# Side-chain choices in an antibody Fv against 8-oxo-dGTP diphosphatase

The target is 8-oxo-dGTP diphosphatase from Bacillaceae: MKGEAPVELWDIHDQKRRKTGQTVERGRPMAAGEYHIVVHVWIKNSRGEVFVTKRAPEKHFGGYWEGTGGSVTAGEDSYTGALREVKEEIGIDLQDASGSLEKSVCRAEFQDFMDVWVFQHDFKEEAVVLQQGEVREGRWVTRQELEAMVGENRLVPTLSYVQELF

The starting binder is this antibody Fv: VH: EVQLQESGPSLVKPSQTLSLTCSVTGDSIKNQHASWIRKFPGNKLEYMGYINYDDETYYHPSLKSRISITRDTSKNQYYLQLNSVTTEDTATYYCARGSLEYWGQGTSVTVSS VL: DIVLTQSPATLSVTPGDSVSLSCRASQSVSAYLHWYQQKSHESPRLLIKYASQLVSGIPSRFSGSGSGTDFTLSINSVETEDFGMYFCQQDKSFPQTFGGGTKLEIK

Predicted structure:
């Protein structure tokens, strides 16, 4: 088995976002007051378009649109996790791109800290390499198209903050 | 206001195909996802599957060999077909939109000889 | 499939009482747990999404809490219109699944 079914681990953080020194396996319950970090990553190009990805049909909210992202794994920080998730999901290397952390929110019901990153990077859709089983499609959309996606319930519902971001 | 209304036969014989229609008013289905759910006698709910806005479909594994969900955006309708029904398919059938925030009124289907 | 176990199966109360309904998942569903009310001869009505978010138009006496595997729907000061069935539903993993329900009835 390629990849030897490795266990994905998350660093556990307390309510003040301090690492506790413990880890948890992805999918296992965390105790009350324990959190992990999740990144949402949005990429803008020089034309003001935003790159959106369509979730693979097997995933939660399959067929809905989002940015990119996922859980920060044990031993990496939010920025490193953001770069890794984009590289994994769409094959784009953001290490030289200008990026900023635009929002960080503790979501108690999800037991996470949600970090929203926005990067500036130009790339053509043909350069994208989609991760099978995670991302079905990716494309650039204008701000108007993104607003329409929100209004038509085509974006993952937990992304309502996106209208405030752009 | 968005409304969903299921319609179809109330009685189907075993081995036949159950065909139901979900008519949607108050919004276009063109860019929406929809699901079919059924409630068995005894109040057990089962998610049957969904169709997304680009006509991709996803079915409960136990139904995959005999279920078909389709739609017609010009009629603003979704459709359910369930082949080779048995008495165990007797249920109230619902269509629902998106993340199940809008449900139809449901239609009762009895499978009996 | 993720199994959702609701308890109690039936809860008999007097209007004005405060109650809590339990839903337990066989594995973590994070916050992807939703609560529905279904009265006789009606379709399900979404009350709470994402464990704790009250849906617009739902009375504030309803609230939800929990994350992971243990979830609670609370009703402060039950009103006569609240009697009926309550279901939890998860959409963390396909196929989405529902709990067996709790019937809230007048004592």
């Amino acid at each position: 088995m390629k990849g030897e079914a490795p266990v994905e681990l998350w660093d556990i953080h307390d309510q003040k976002r301090r690492k506790t020194g413990q880890t948890v396996e992805r999918g296992r319950p965390m105790a009350a007051g324990e959190y992990h970090i999740v990144v949402h990553v949005w990429i803008k190009n020089s034309r003001g378009e935003v790159f959106v990805t369509k979730r693979a049909p097997e995933k939660h909210f399959g067929g809905y649109w989002e940015g990119t992202g996922g859980s920060v794994t044990a031993g990496e920080d939010s920025y490193t996790g953001a770069l890794r998730e984009v590289k994994e999901e769409i094959g784009i290397d953001l290490q030289d791109a200008s990026g900023s952390l635009e929002k960080s929110v503790c979501r108690a019901e999800f037991q996470d800290f949600m970090d929203v990153w926005v990067f500036q990077h130009d790339f053509k859709e043909e350069a994208v390499v989609l991760q099978q089983g995670e991302v079905r499609e990716g494309r650039w959309v204008t701000r108007q198209e993104l607003e329409a996606m929100v209004g038509e319930n085509r974006l993952v519902p937990t992304l309502s903050y996106v209208q405030e971001l752009f | 206001e968005v409304q969903l209304q299921e319609s179809g036969p109330s009685l189907v014989k075993p081995s036949q195909t159950l065909s139901l229609t979900c008519s949607v008013t108050g919004d276009s289905i063109k860019n929406q996802h929809a699901s079919w759910i059924r409630k068995f006698p005894g109040n057990k709910l089962e998610y049957m599957g969904y169709i997304n806005y680009d006509d991709e479909t996803y079915y409960h594994p136990s139904l995959k060999s005999r279920i078909s969900i389709t739609r017609d955006t010009s009629k603003n309708q979704y459709y359910l077909q369930l082949n080779s029904v048995t008495t165990e398919d007797t249920a109230t059938y619902y269509c629902a939109r998106g993340s199940l925030e809008y449900w139809g009124q449901g239609t009762s289907v009895t499978v009996s000889s | 499939d993720i199994v959702l176990t609701q308890s109690p199966a039936t809860l008999s109360v007097t209007p004005g009482d405060s109650v809590s309904l339990s839903c337990r998942a066989s594995q973590s569903v994070s916050a992807y747990l939703h609560w529905y009310q279904q009265k006789s001869h009606e379709s399900p009505r979404l009350l709470i999404k994402y464990a704790s978010q009250l849906v617009s138009g739902i009375p504030s006496r309803f609230s939800g809490s929990g994350s992971g595997t243990d979830f609670t729907l609370s009703i402060n000061s039950v009103e006569t219109e609240d009697f009926g069935m309550y279901f939890c539903q998860q959409d963390k993993s396909f196929p989405q699944t529902f709990g067996g329900g709790t019937k809230l009835e007048i004592k």

The site is built largely from loops. The target stretch from Lys54 to Trp65 mixes charged residues, glycines and the rings of Pro57, His60, Phe61 and Tyr64. Other parts of the surface include helical Glu109 and Phe110, the charged Arg136, Glu152 and Arg154, and loop residue Pro157.

Binder residues carry H: for the heavy chain or L: for the light chain and are numbered sequentially along each, while target residues have no prefix. Each variant is made from the best design so far, the incumbent, and compared with it. All structures and binding outcomes here are computed, not measured.

## CDR-L2 and CDR-H3

The binder is changed by L:S52N, and the predicted result is impaired binding. This CDR-L2 change trades a small hydroxyl for a longer amide. Neither the starting design nor the variant can be placed reliably on the target, so there are no contacts to explain the drop. The starting design remains the incumbent.

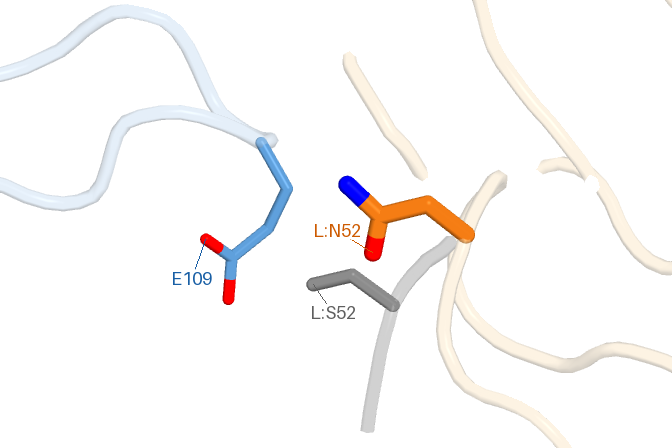
L:S52N is shown with target Glu109, with the old side chain in gray, the new one in orange and the target in blue. In every panel, a dashed line is a polar contact in that particular model; a bond that most other predictions lack is treated as absent in the text.

The H:S99L variant's predicted affinity for the target increases greatly. With serine at this CDR-H3 position the Fv has no dependable binding geometry, whereas H:Leu99 rests against target Phe61 and Pro157. An aromatic ring and a proline offer a nonpolar surface, which leucine probably covers much better than a short, polar serine can. The change is carried forward.

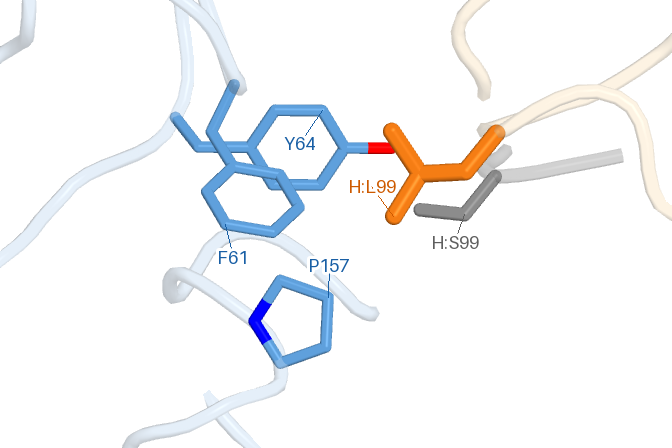
H:S99L is shown with target Phe61, Tyr64 and Pro157.

## CDR-L1 and CDR-H1

What L:S30M does to modelled binding is weaken it severely. In the incumbent, L:Ser30 of CDR-L1 hydrogen-bonds to the backbone of target Phe110. With methionine there, the complex no longer has a well-defined arrangement. A likely reading is that a position so near the target backbone needs a small polar group, and methionine both removes the hydroxyl and adds length. Serine stays.

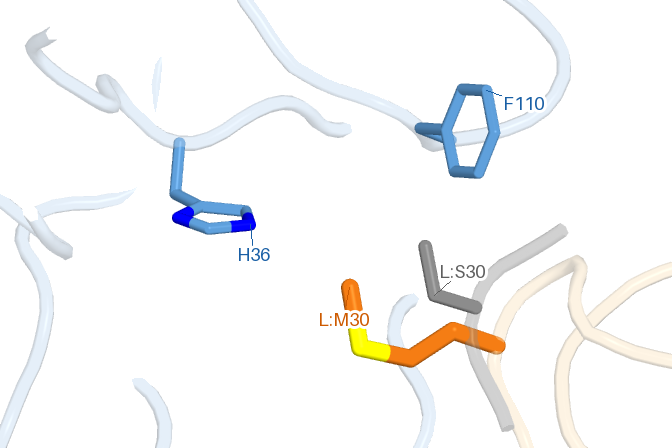
L:S30M is shown with target His36 and Phe110.

H:N31Y makes predicted binding much weaker. H:Asn31 of CDR-H1 lies against target Glu152 and forms a hydrogen bond with Arg154, but the tyrosine variant cannot be positioned with any certainty. The compact amide seems to suit this charged patch in a way that a large ring does not, so the incumbent keeps asparagine.

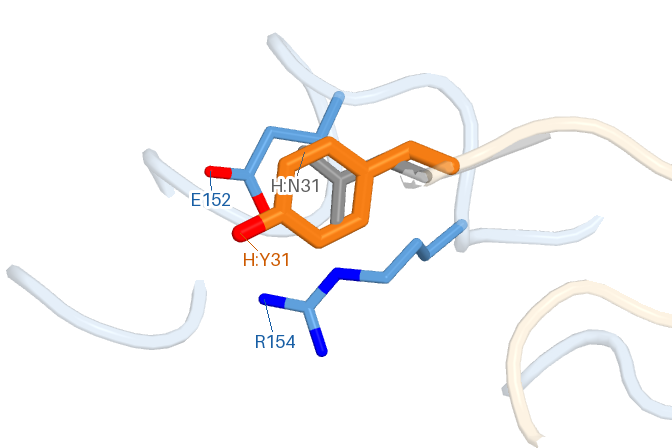
H:N31Y is shown with target Glu152 and Arg154.

## The light chain at target Glu58, His60 and Phe110

With L:F94Y, binding to the target rises, according to the model. L:Phe94 of CDR-L3 contacts target Glu58, and L:Tyr94 keeps that contact while also reaching Lys59 and His60. The added hydroxyl plausibly gives the ring a longer, more polar tip that suits this polar part of the loop, although no new hydrogen bond is seen. The change joins H:S99L in the incumbent.

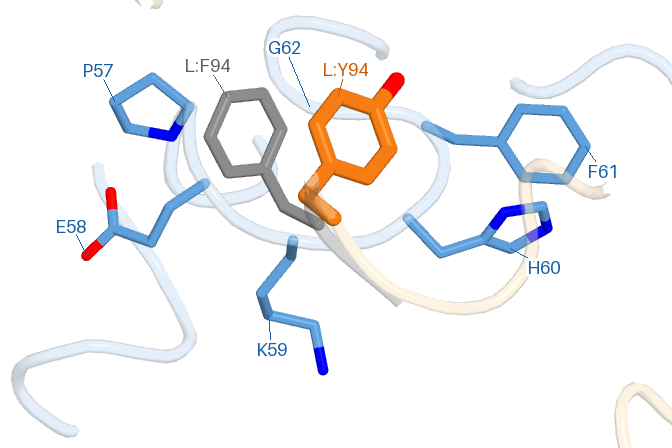
L:F94Y is shown with the target loop from Pro57 to Gly62.

The prediction for L:A31V places it far below the incumbent. L:Ala31 of CDR-L1 nestles against the target helix at Glu109 and Phe110, and with valine the Fv loses its settled position. Valine adds only two methyl groups, but they branch close to the backbone, where a snug contact may have no room for them. Alanine is retained.

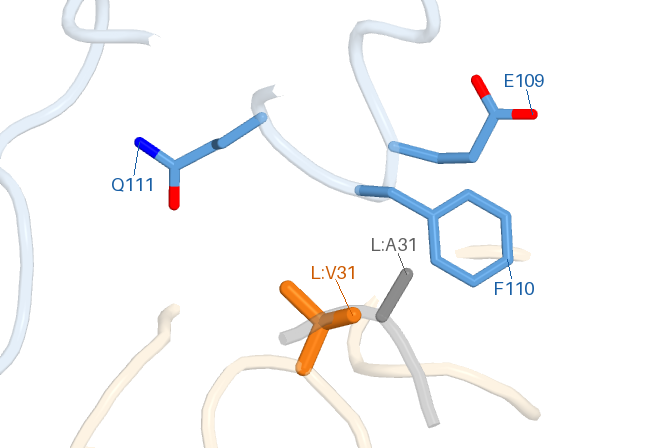
L:A31V is shown with target Glu109, Phe110 and Gln111.

The binder is changed by L:K92L, and enhanced binding is predicted to follow. L:Lys92 of CDR-L3 only grazes target His60, whereas L:Leu92 packs against it. Leucine's branched hydrocarbon probably offers the histidine a better surface than a flexible, charged lysine does.

In the other chain, H:Asn52 gains a hydrogen bond to the backbone of target Gly63, so part of the benefit may come from a small shift in how the whole Fv sits. This variant becomes the incumbent.

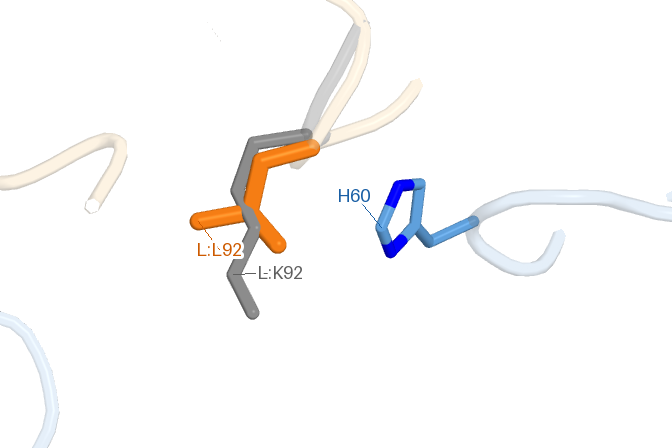
L:K92L is shown with target His60.

## CDR-H3 and CDR-L3 around target Phe61

The H:L99F variant's computed affinity decreases sharply. In the incumbent, H:Leu99 touches target Tyr64 as well as Phe61 and Pro157, and phenylalanine touches the same residues. The visible losses are in CDR-H2, where H:Tyr50 stops packing against target Gly62 and H:Tyr58 comes away from Pro57.

The larger, rigid ring may act as a wedge, holding its own partners while pushing a neighbouring loop out of place. This is why it pays to check the whole interface after a change. Leucine stays.

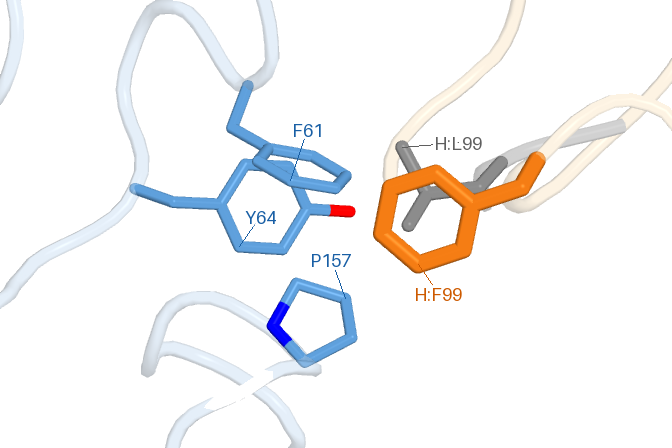
H:L99F is shown with target Phe61, Tyr64 and Pro157.

What the reversion L:Y94F does to predicted binding is weaken it greatly. Without the hydroxyl, the ring keeps target Glu58 but gives up Lys59 and His60. The heavy chain also loses the hydrogen bonds from H:Asn31 to Arg154 and from H:Asn52 to the Gly63 backbone, along with the packing of H:Glu56 against Pro57. Tyrosine is thus preferred in both directions of the swap, perhaps because it helps seat both chains, and it is kept.

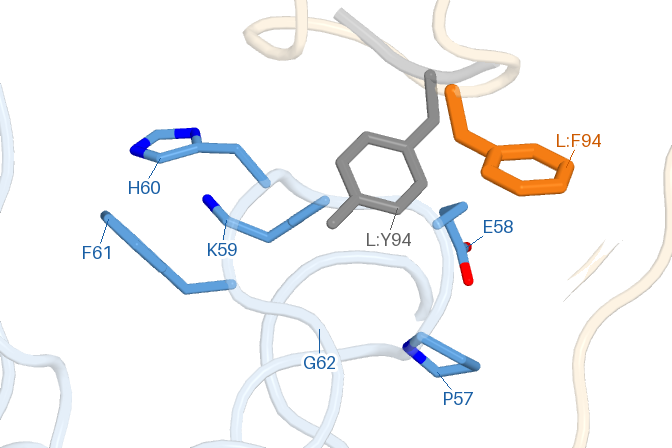
L:Y94F is shown with the target loop from Pro57 to Gly62.

## CDR-H2 at target Lys54 and Arg136

H:E56D makes modelled binding weaker. H:Glu56 forms salt bridges with target Lys54 and Arg136 and lies against Pro57 and Arg136. Aspartate preserves the salt bridges and the Arg136 packing but no longer reaches Pro57, and the bond from H:Asn52 to the Gly63 backbone disappears too. Since the charge is unchanged, glutamate's extra methylene is the likely advantage. The incumbent stands.

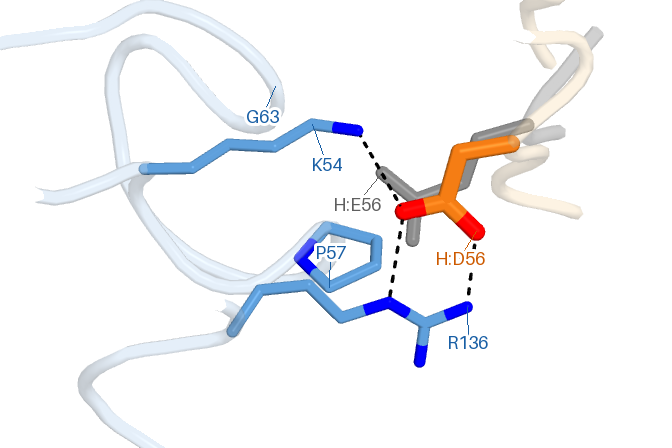
H:E56D is shown with target Lys54, Pro57, Gly63 and Arg136.

## CDR-L3 at target His60

With L:L92N, binding to the target drops, according to the model. The packing of L:Leu92 against target His60 gives way to a hydrogen bond from the backbone of L:Asn92 to that histidine. The new bond apparently does not repay the lost nonpolar contact, which is reasonable given that polar groups must give up bonds with water to pair at an interface. The change is dropped.

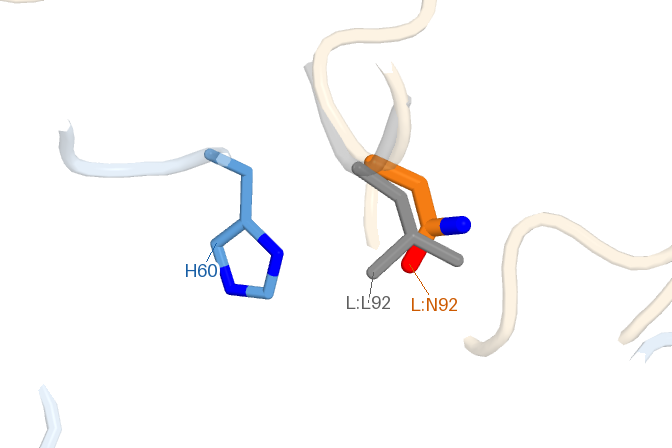
L:L92N is shown with target His60.

The prediction for L:L92T puts it far below the incumbent. Threonine makes only glancing contact with target His60, probably because it is too short to cover what leucine covers. Among lysine, asparagine, threonine and leucine, only leucine packs well here, and it remains in place. The contacts do not fully explain the size of this loss.

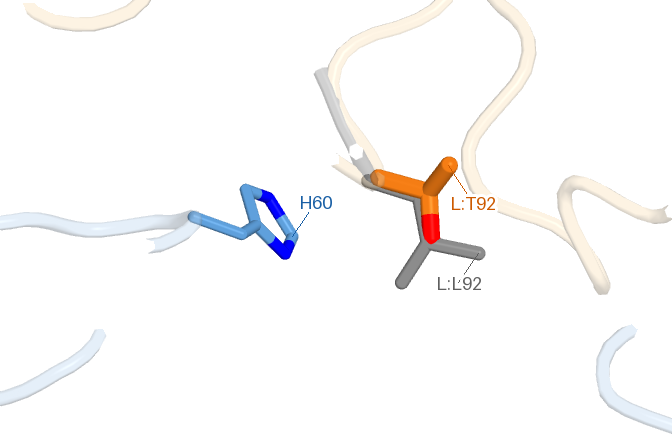
L:L92T is shown with target His60.

## The heavy chain at target Arg154 and Pro57

The binder is changed by H:N31Y again, now with L:Tyr94 and L:Leu92 present, and the predicted result is impaired binding. This time the penalty is smaller and the complex stays well defined. Like asparagine, H:Tyr31 leans on target Glu152, but it lacks the hydrogen bond to Arg154. That supports the idea that the amide's polar contact matters, and asparagine is retained.

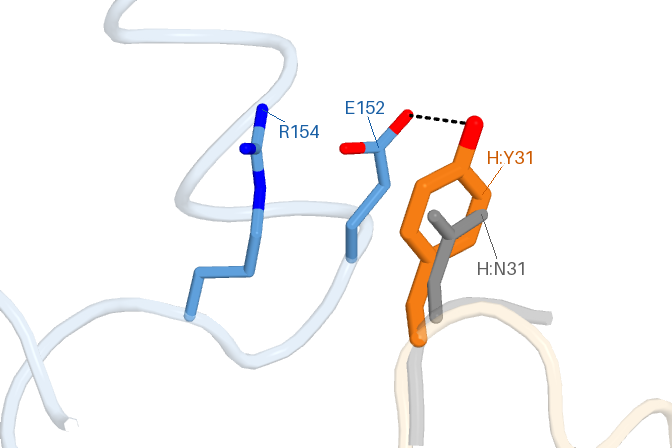
H:N31Y is shown in this background with target Glu152 and Arg154.

The H:Y50N variant's predicted affinity decreases steeply. H:Tyr50 of CDR-H2 both packs against target Pro57 and Gly62 and hydrogen-bonds to their backbones, while asparagine makes no lasting contact with the target. Nearby, H:Asn52 loses its bond to Gly63, and H:Glu56 and H:Tyr58 both lose Pro57. Asparagine can form hydrogen bonds, but presumably lacks the reach and ring surface that hold this CDR against the target loop. Tyrosine stays.

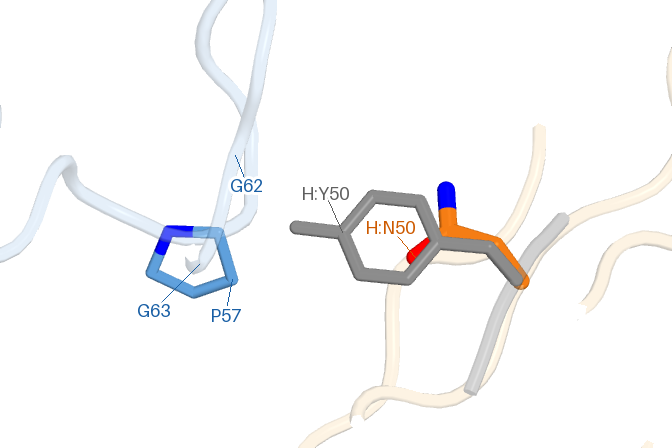
H:Y50N is shown with target Pro57, Gly62 and Gly63.

## The whole interface

The best design overall carries H:S99L, L:F94Y and L:K92L: VH: EVQLQESGPSLVKPSQTLSLTCSVTGDSIKNQHASWIRKFPGNKLEYMGYINYDDETYYHPSLKSRISITRDTSKNQYYLQLNSVTTEDTATYYCARGLLEYWGQGTSVTVSS VL: DIVLTQSPATLSVTPGDSVSLSCRASQSVSAYLHWYQQKSHESPRLLIKYASQLVSGIPSRFSGSGSGTDFTLSINSVETEDFGMYFCQQDLSYPQTFGGGTKLEIK

It is predicted to bind far better than the starting Fv, and its interface is modelled with confidence.

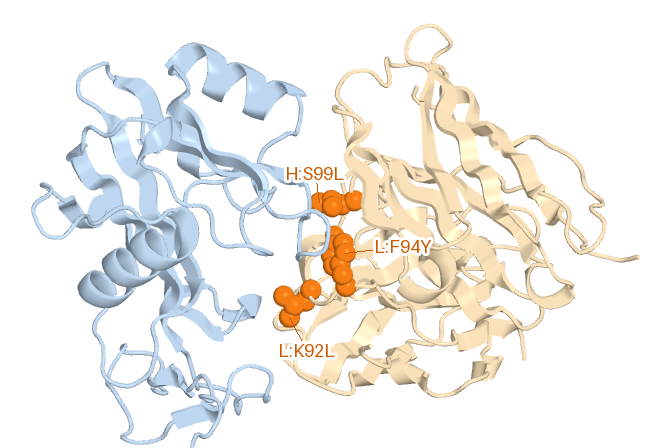
The whole complex is shown with the target in pale blue, the binder in pale orange and the side chains changed by H:S99L, L:F94Y and L:K92L as orange spheres.

The predictions favor a binder that engages the target stretch from Pro57 to Tyr64 with both chains. That means a medium-sized aliphatic side chain, H:Leu99, against Phe61, Tyr64 and Pro157, and another, L:Leu92, against His60. It also means aromatic rings with polar tips, with L:Tyr94 along Glu58 to His60 and H:Tyr50 on the backbone of Pro57 and Gly62.

Around these, they favor a long acidic side chain, H:Glu56, for Lys54 and Arg136, and a compact amide, H:Asn31, for Arg154. The helix at Glu109 and Phe110 is best met by the small L:Ser30 and L:Ala31. Other modelled contacts, such as H:Asp54 with Lys54 and L:Tyr32 and L:Tyr50 with Phe61 and Phe110, are untested by any change.

The predictions argue against extra bulk at L:30, L:31, H:31 and H:99, and against shorter or less well-packed side chains at H:50, H:56, L:92 and L:94. Even swaps that look conservative, such as Ala to Val, Glu to Asp or Tyr to Phe, cost predicted binding on this surface, so match length and shape as carefully as chemical class.